The target is tRNA_anti-like, from an unclassified Flavihumibacter, and the sequence may cover just one domain of it.

Target sequence: MAIAIGAGYILYEYRKLPADLTERKADFSMSAKKLAEEFHLNEALAEQNYTGKILEVSGPVKEINSEEYLMILGDSSYPVMISCALKPGGEKLILNEGTKANVVIRGVCTGYLLDVQLNNGVIINKN

Starting nanobody, numbered sequentially rather than by an antibody scheme: QVQLVESGGGLVQPGRSLRLSCAASGYTLRYAPVAWYRQAPGKQRELVASINFSGITKYADSVKGRFTISRDNGKNTVYLQMNSLKPEDTAVYYCNVAIHDYWGQGTQVTVSS

Co-folded model of the target and the binder:
Amino acid sequence: MAIAIGAGYILYEYRKLPADLTERKADFSMSAKKLAEEFHLNEALAEQNYTGKILEVSGPVKEINSEEYLMILGDSSYPVMISCALKPGGEKLILNEGTKANVVIRGVCTGYLLDVQLNNGVIINKN
Amino acid sequence: QVQLVESGGGLVQPGRSLRLSCAASGYTLRYAPVAWYRQAPGKQRELVASINFSGITKYADSVKGRFTISRDNGKNTVYLQMNSLKPEDTAVYYCNVAIHDYWGQGTQVTVSS
């Protein structure tokens, strides 16, 4: 992959990760709300279906903490939220753009503790 | 560098109270689920209490009504208020940020006559 010049090179450094889900095919694609509702309604079935799987989920951003590489998806209509641990790098560029709109996150579902947990997340489409 | 430091443990008589603190540095606790676990000698580590971003809480059945988890975002600290302590609450108590698997070193609570 070609390295971008100047500011892009600095952002490339932050985005250089051991595993890059940007190029991986998701096992499931759904709205973040549907995912949250499935875990809320039947946690055991949802864990059986999704734990260890690569999920591509879309939904509104509730909160972002770029220093901790954490993004919360959801709004007041969600029964539970989705906590996304992001891979370092790309999220800083998106956060600097100041958008609070919907995002698409691809990540590995690692479980549920009051919130659905995604790890190794990458932002696919910010709009 | 992330550090979680538990404090507030000690030796107390049954029926008394303790307040545990988990202070974080290098990480902002406000945004992630935080849990208290405990481990008695020879036992598996068990979940005691947790609190999420929205302030929703969950407790083990053995501590419901006696323990309260809370968060002070201004101090970047999570607390476990432990009332009506019993000998079976004797354990090392650990603070955990689940999504990143961060753990503190633990604080000993001993409830004995």

All structures and effects on binding described here are computed by a prediction model, with none measured in the lab.

## Variant 1: I99->Y

The CDR3 edit I99->Y is predicted to destabilize the complex. In the baseline, which for now is the starting design, I99 lies against target residues S83, A85 and Q117, and its backbone hydrogen bonds to N119. With tyrosine, the model finds no reliable placement for the nanobody. A long, rigid ring with a polar tip probably fits this patch less well than a compact aliphatic side chain, so I99 stays.

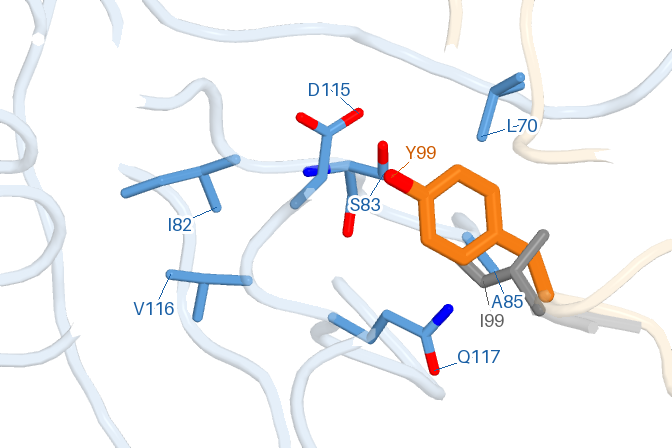
I99->Y overlaid on the earlier design's pose near target S83, A85 and Q117, with the old side chain gray, the new one orange and target residues blue. In every panel, a dashed line is a polar contact in that particular model; some don't hold up in repeat predictions, and the text doesn't count them.

## Variant 2: Y31->F

Predicted affinity is about the same with Y31->F, in CDR1. Y31 touches target E63, N65 and L70, whereas phenylalanine keeps only N65. Elsewhere, binder F53 picks up target I72 and binder H100 picks up A85, while binder N52 loses its hydrogen bond to D115. These shifts may roughly cancel, and the hydroxyl seems to bring no net benefit. The baseline keeps Y31.

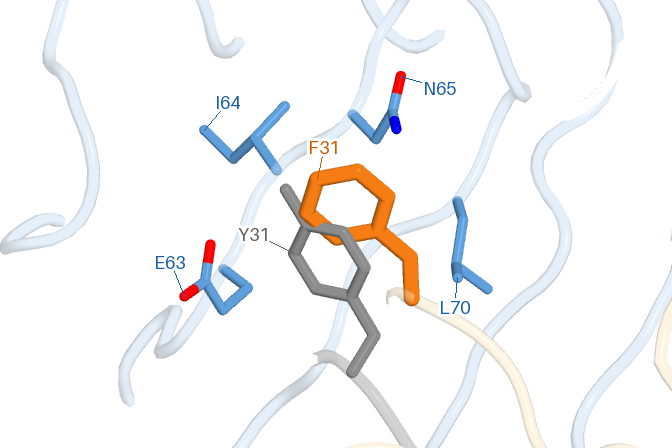
Y31->F beside target E63, I64, N65 and L70.

## Variant 3: F53->H

F53->H, in CDR2, leaves predicted binding essentially unchanged. The phenyl ring rests on target K62 and E63, while histidine instead meets I72 and M81 and hydrogen bonds to D115. The smaller, more polar ring appears to trade one set of partners for another of similar worth. The edit is not adopted.

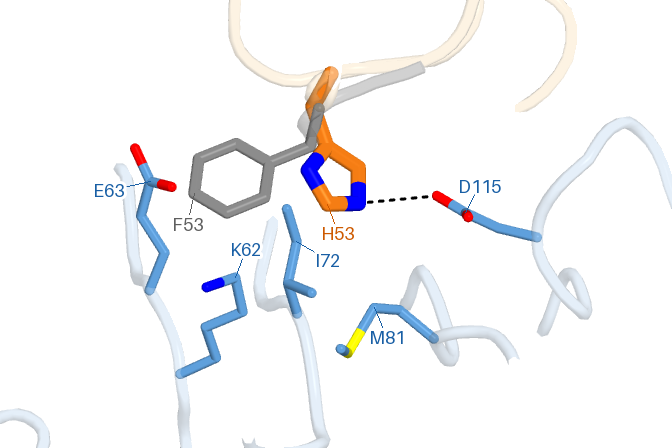
F53->H among target K62, E63, I72, M81 and D115.

## Variant 4: A98->M

With A98->M in CDR3, the nanobody is less likely to bind, by the model. A98 only grazes target L113 and Q117, which might suggest a gap to fill, but the methionine variant has no dependable docked position. There may be too little room for a long side chain, or it may disturb the loop. Alanine is retained.

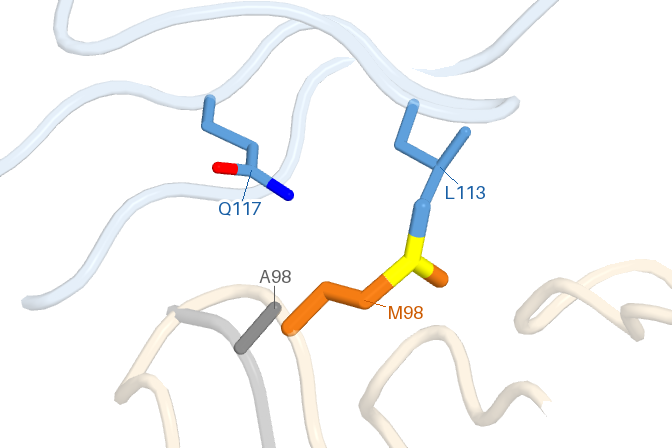
A98->M next to target L113 and Q117.

## Variant 5: N52->T

Making the CDR2 edit N52->T is predicted to impair binding. N52 sits against target L114 and hydrogen bonds to D115, and with threonine the model cannot settle on a binding mode. Threonine can also donate a hydrogen bond, but it is shorter and branches near the backbone, so it may not reproduce the amide's geometry. The baseline is unchanged.

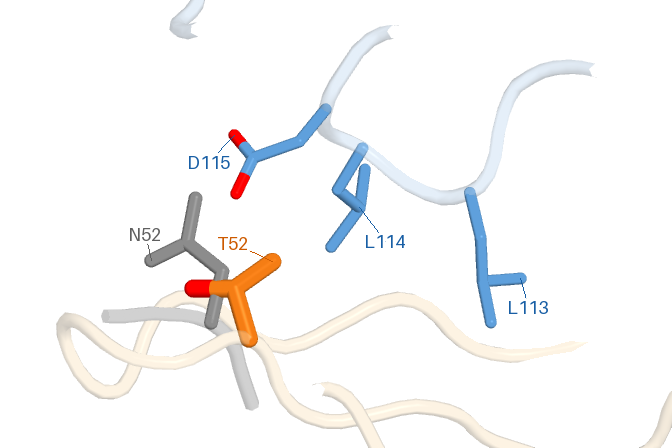
N52->T near target L113, L114 and D115.

## Variant 6: N52->K

For N52->K, predicted affinity is lower. Lysine could in principle replace the hydrogen bond to target D115 with a salt bridge, yet no trustworthy complex emerges. Its amine may reach too far for a spot where asparagine meets both L114 and D115. A complementary charge is apparently not enough, and N52 stays.

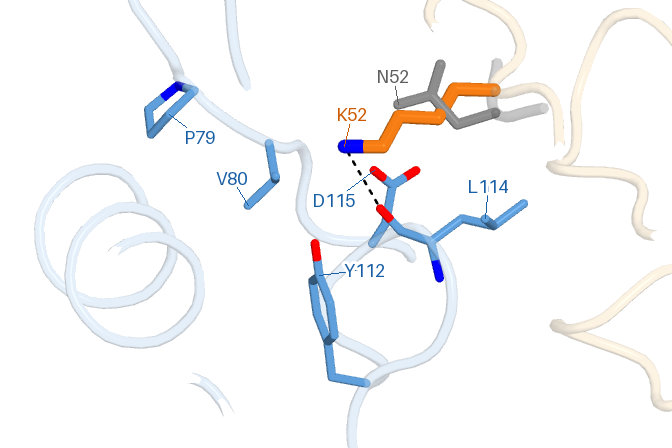
N52->K with target P79, V80, Y112, L114 and D115.

## Variant 7: S54->R

S54->R, also in CDR2, is predicted to stabilize the complex. Serine has no consistent partner on the target. Arginine lies along target M81 and forms a salt bridge with D115, and the neighboring binder F53 gains contact with I72. The likely advantage is reach, with an aliphatic stem to cover the methionine and a charged tip to meet the aspartate, at a position that had no steady contact to lose. R54 joins the baseline.

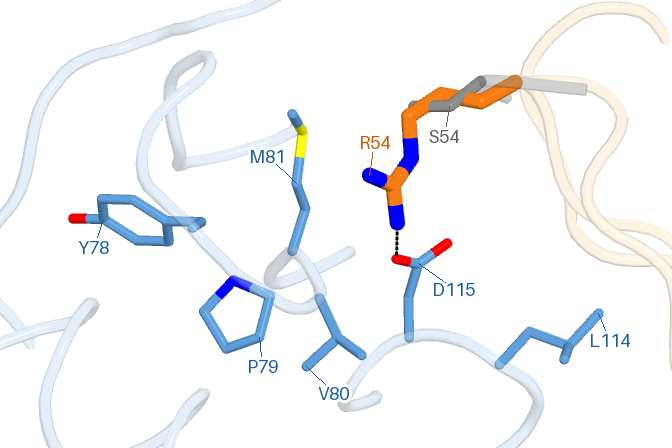
S54->R alongside target Y78, P79, M81 and D115.

## Variant 8: A35->V

Predicted affinity is far lower after A35->V, at the end of CDR1. Alanine makes only marginal contact with target L113, and valine leaves the model unsure where the nanobody sits. That faint contact does little to explain so large a loss. One possibility is that the branched side chain crowds L113 or the nanobody's own neighboring residues. A35 is kept.

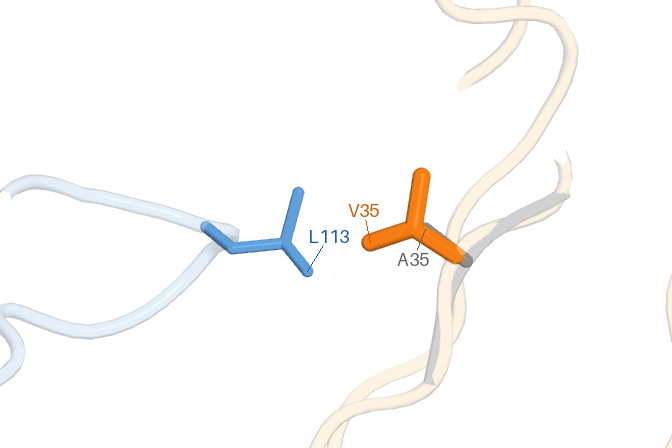
A35->V overlaid on the earlier design's pose beside target L113.

## Variant 9: H100->T

The model rates the CDR3 edit H100->T as much less likely to bind. In the current baseline, the histidine ring rests on target A85, while the threonine variant yields no convincing arrangement of the two proteins. A short, branched side chain probably cannot cover the surface that a flat ring does. The edit is dropped.

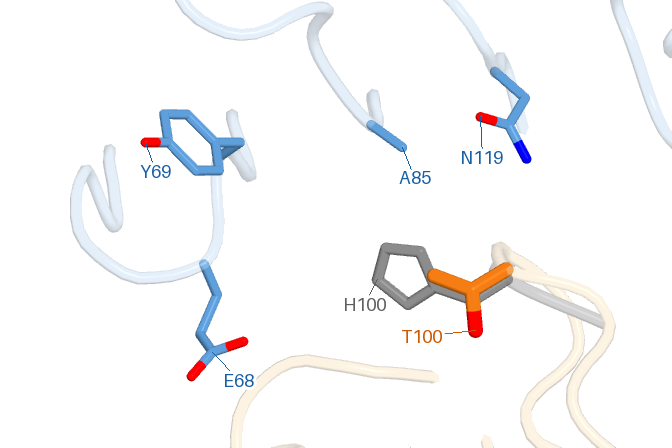
H100->T near target E68, Y69, A85 and N119.

## Variant 10: D101->N

D101->N, one position further along CDR3, is predicted to improve binding. The aspartate has no stable target contact, and asparagine merely brushes L11 on a target helix, so direct contacts hardly account for the gain. Since the shape is nearly unchanged, removing the negative charge may be what helps, perhaps by easing repulsion from acidic target residues or lowering the cost of shedding water. N101 is carried forward.

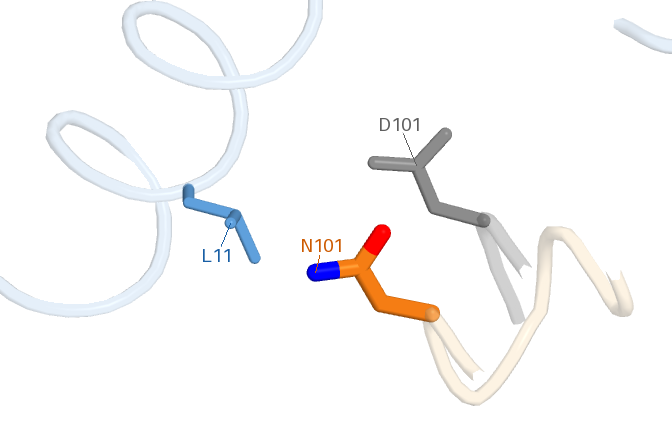
D101->N next to target L11.

## Variant 11: H100->F

Predicted affinity is higher with H100->F. Histidine here hydrogen bonds to the backbone of target E68, and phenylalanine gives that up to lie against L70 and A85. Binder Y31 gains contact with target L70, P33 with D115 and F53 with E63, while binder R54 loses its salt bridge to D115 and I99 loses L70.

Taken with the threonine variant, this suggests that position 100 benefits more from a broad ring on a nonpolar patch than from hydrogen bonding. F100 enters the baseline.

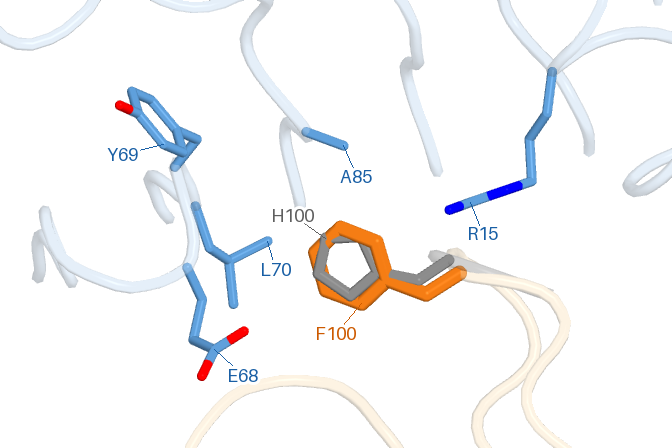
H100->F with target E68, Y69, L70 and A85.

## Variant 12: N52->I

The edit N52->I is predicted to destabilize the complex severely. Isoleucine might suit target L114, but it cannot replace the hydrogen bond to D115, and the model gives no credible docking. Polar, charged and hydrophobic replacements have now all lowered predicted binding, which points to a need for asparagine's particular size and hydrogen bonding geometry. N52 remains.

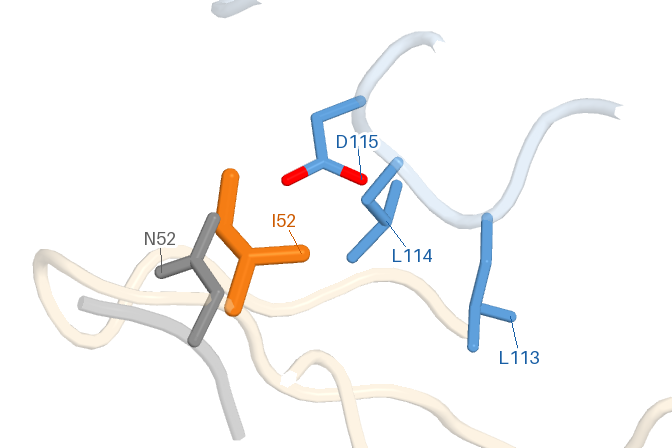
N52->I beside target L113, L114 and D115.

## Variant 13: Y31->R

Y31->R is predicted to impair binding greatly. Arginine forms a salt bridge with target E63, but gives up the tyrosine's packing against E63, N65 and L70. The nanobody also moves on the target, so that binder P33 loses L113 and D115, and binder S50 loses L114. The new ion pair seems a poor exchange for nonpolar contact both here and at the target's L113–D115 loop. The variant is discarded.

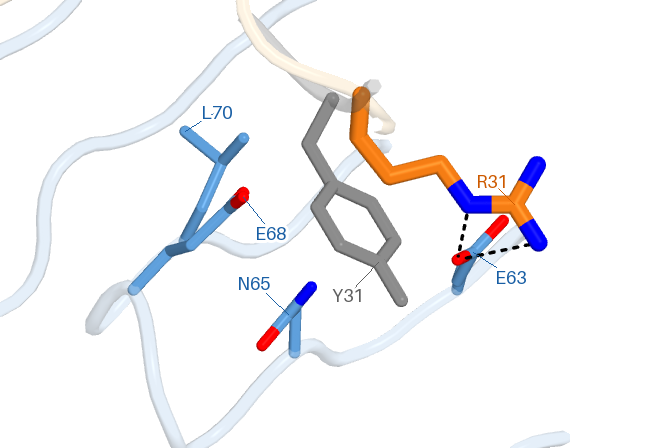
Y31->R among target E63, N65, E68 and L70.

## Variant 14: Y31->L

By the model, Y31->L makes the nanobody more likely to bind. Leucine keeps the tyrosine's contacts with target E63, N65 and L70 and adds I72. The nanobody again shifts, and this time binder F53 reaches M81, R54 regains its salt bridge with D115, and I99 returns to L70. In exchange, binder P33 loses D115, F53 loses E63, and R54 loses a hydrogen bond to the backbone of target P79.

A compact hydrophobic side chain probably nests against L70 and I72 better than a ring does, letting the other loops settle. L31 becomes part of the baseline.

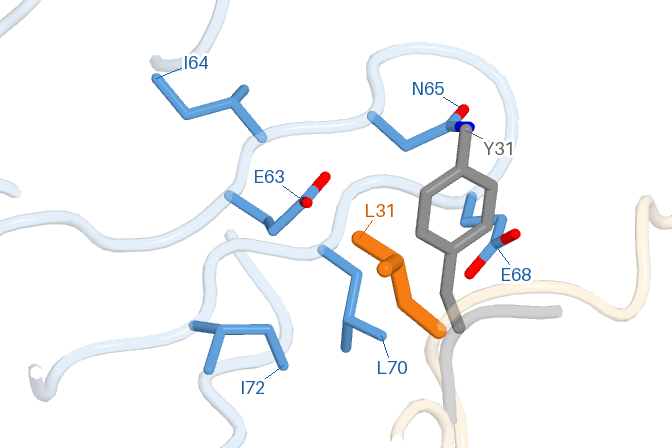
Y31->L against target E63, N65, L70 and I72.

## Variant 15: L31->F

Going from the new baseline to L31->F lowers predicted affinity. Phenylalanine still touches target E63, N65 and L70 but misses I72. Binder I99 loses L70, although binder P33 recovers D115. This agrees with phenylalanine and tyrosine being roughly equivalent earlier, and suggests that leucine's shape matters as well as its hydrophobicity. L31 is retained.

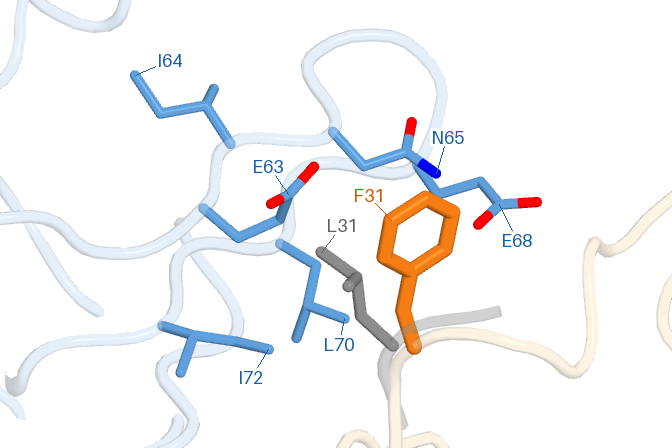
L31->F near target E63, N65, L70 and I72.

## Variant 16: S50->D

S50->D, in CDR2, is predicted to destabilize the complex. Serine fits against target L113 and L114, whereas aspartate keeps only L114. Binder P33 also loses L113, and binder K58 loses a salt bridge with target E43. A carboxylate is probably costly to bury against these leucines, which cannot compensate its charge. Serine stays.

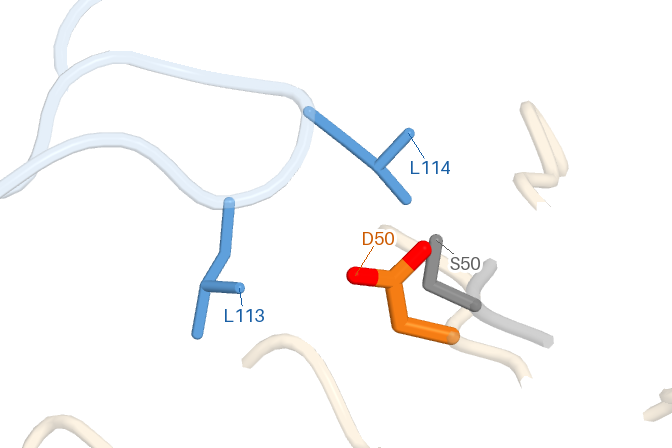
S50->D facing target L113 and L114.

## Variant 17: P33->T

The CDR1 edit P33->T is predicted to improve binding. Both proline and threonine contact target L113. Elsewhere, binder T28 gains packing against target E68, while binder F100 loses L70. With the local partner unchanged, the contacts offer no clear explanation, though releasing proline's backbone constraint may let CDR1 sit more comfortably. T33 is carried forward.

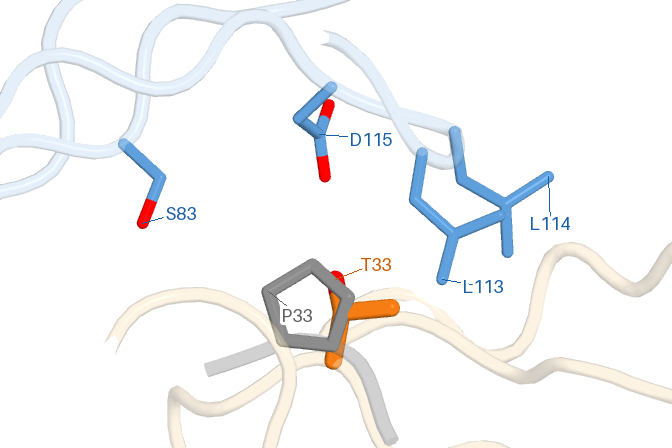
P33->T with target S83, L113, L114 and D115.

## The resulting design and what the target wants

The best design overall carries Y31->L + P33->T + S54->R + H100->F + D101->N. Its predicted affinity is far higher than that of the starting nanobody, and the model is confident about its interface.

Final sequence: QVQLVESGGGLVQPGRSLRLSCAASGYTLRLATVAWYRQAPGKQRELVASINFRGITKYADSVKGRFTISRDNGKNTVYLQMNSLKPEDTAVYYCNVAIFNYWGQGTQVTVSS

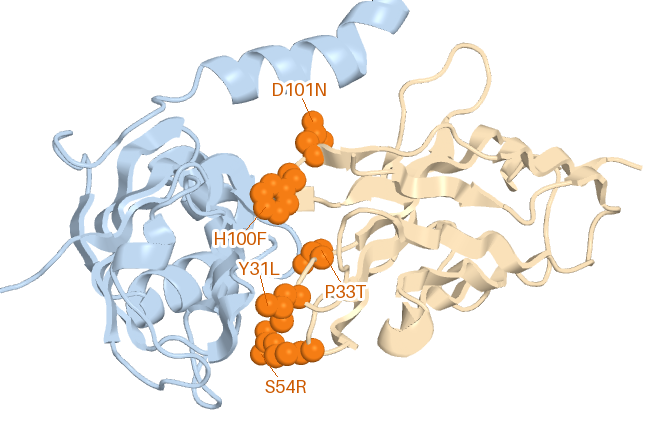
The whole final complex, with the target pale blue, the binder pale orange and the side chains that differ from the start shown as orange spheres.

The predictions favor well-fitted hydrophobic side chains across the target's strands. Leucine is the best residue tried at binder position 31, where it ends up against target E63, I64, N65 and L70. Binder I99 covers L70, S83, C84, A85 and Q117, with a backbone hydrogen bond to N119. Position 100 does best with a nonpolar ring over A85. At position 53, phenylalanine meets K62, I72 and M81, though histidine did about as well when tried.

Around the target's L113–D115 loop, the model prefers small, uncharged residues close in, with binder T33 on L113, S50 on both leucines, and N52 touching L114 while hydrogen bonding to D115. Positive charge works from position 54, where arginine can lie along M81 and pair with D115. Neutral N101, which finishes against target Y14, is favored over aspartate. Binder Y27 and T28 on E68, R30 paired with E63, and K58 on L114 complete the modelled interface, but were never varied.

The predictions argue against added bulk at binder positions 35, 98 and 99, replacing N52, a short side chain at 100, and negative charge at 50. They also disfavor arginine at 31, where a salt bridge comes at the expense of hydrophobic packing.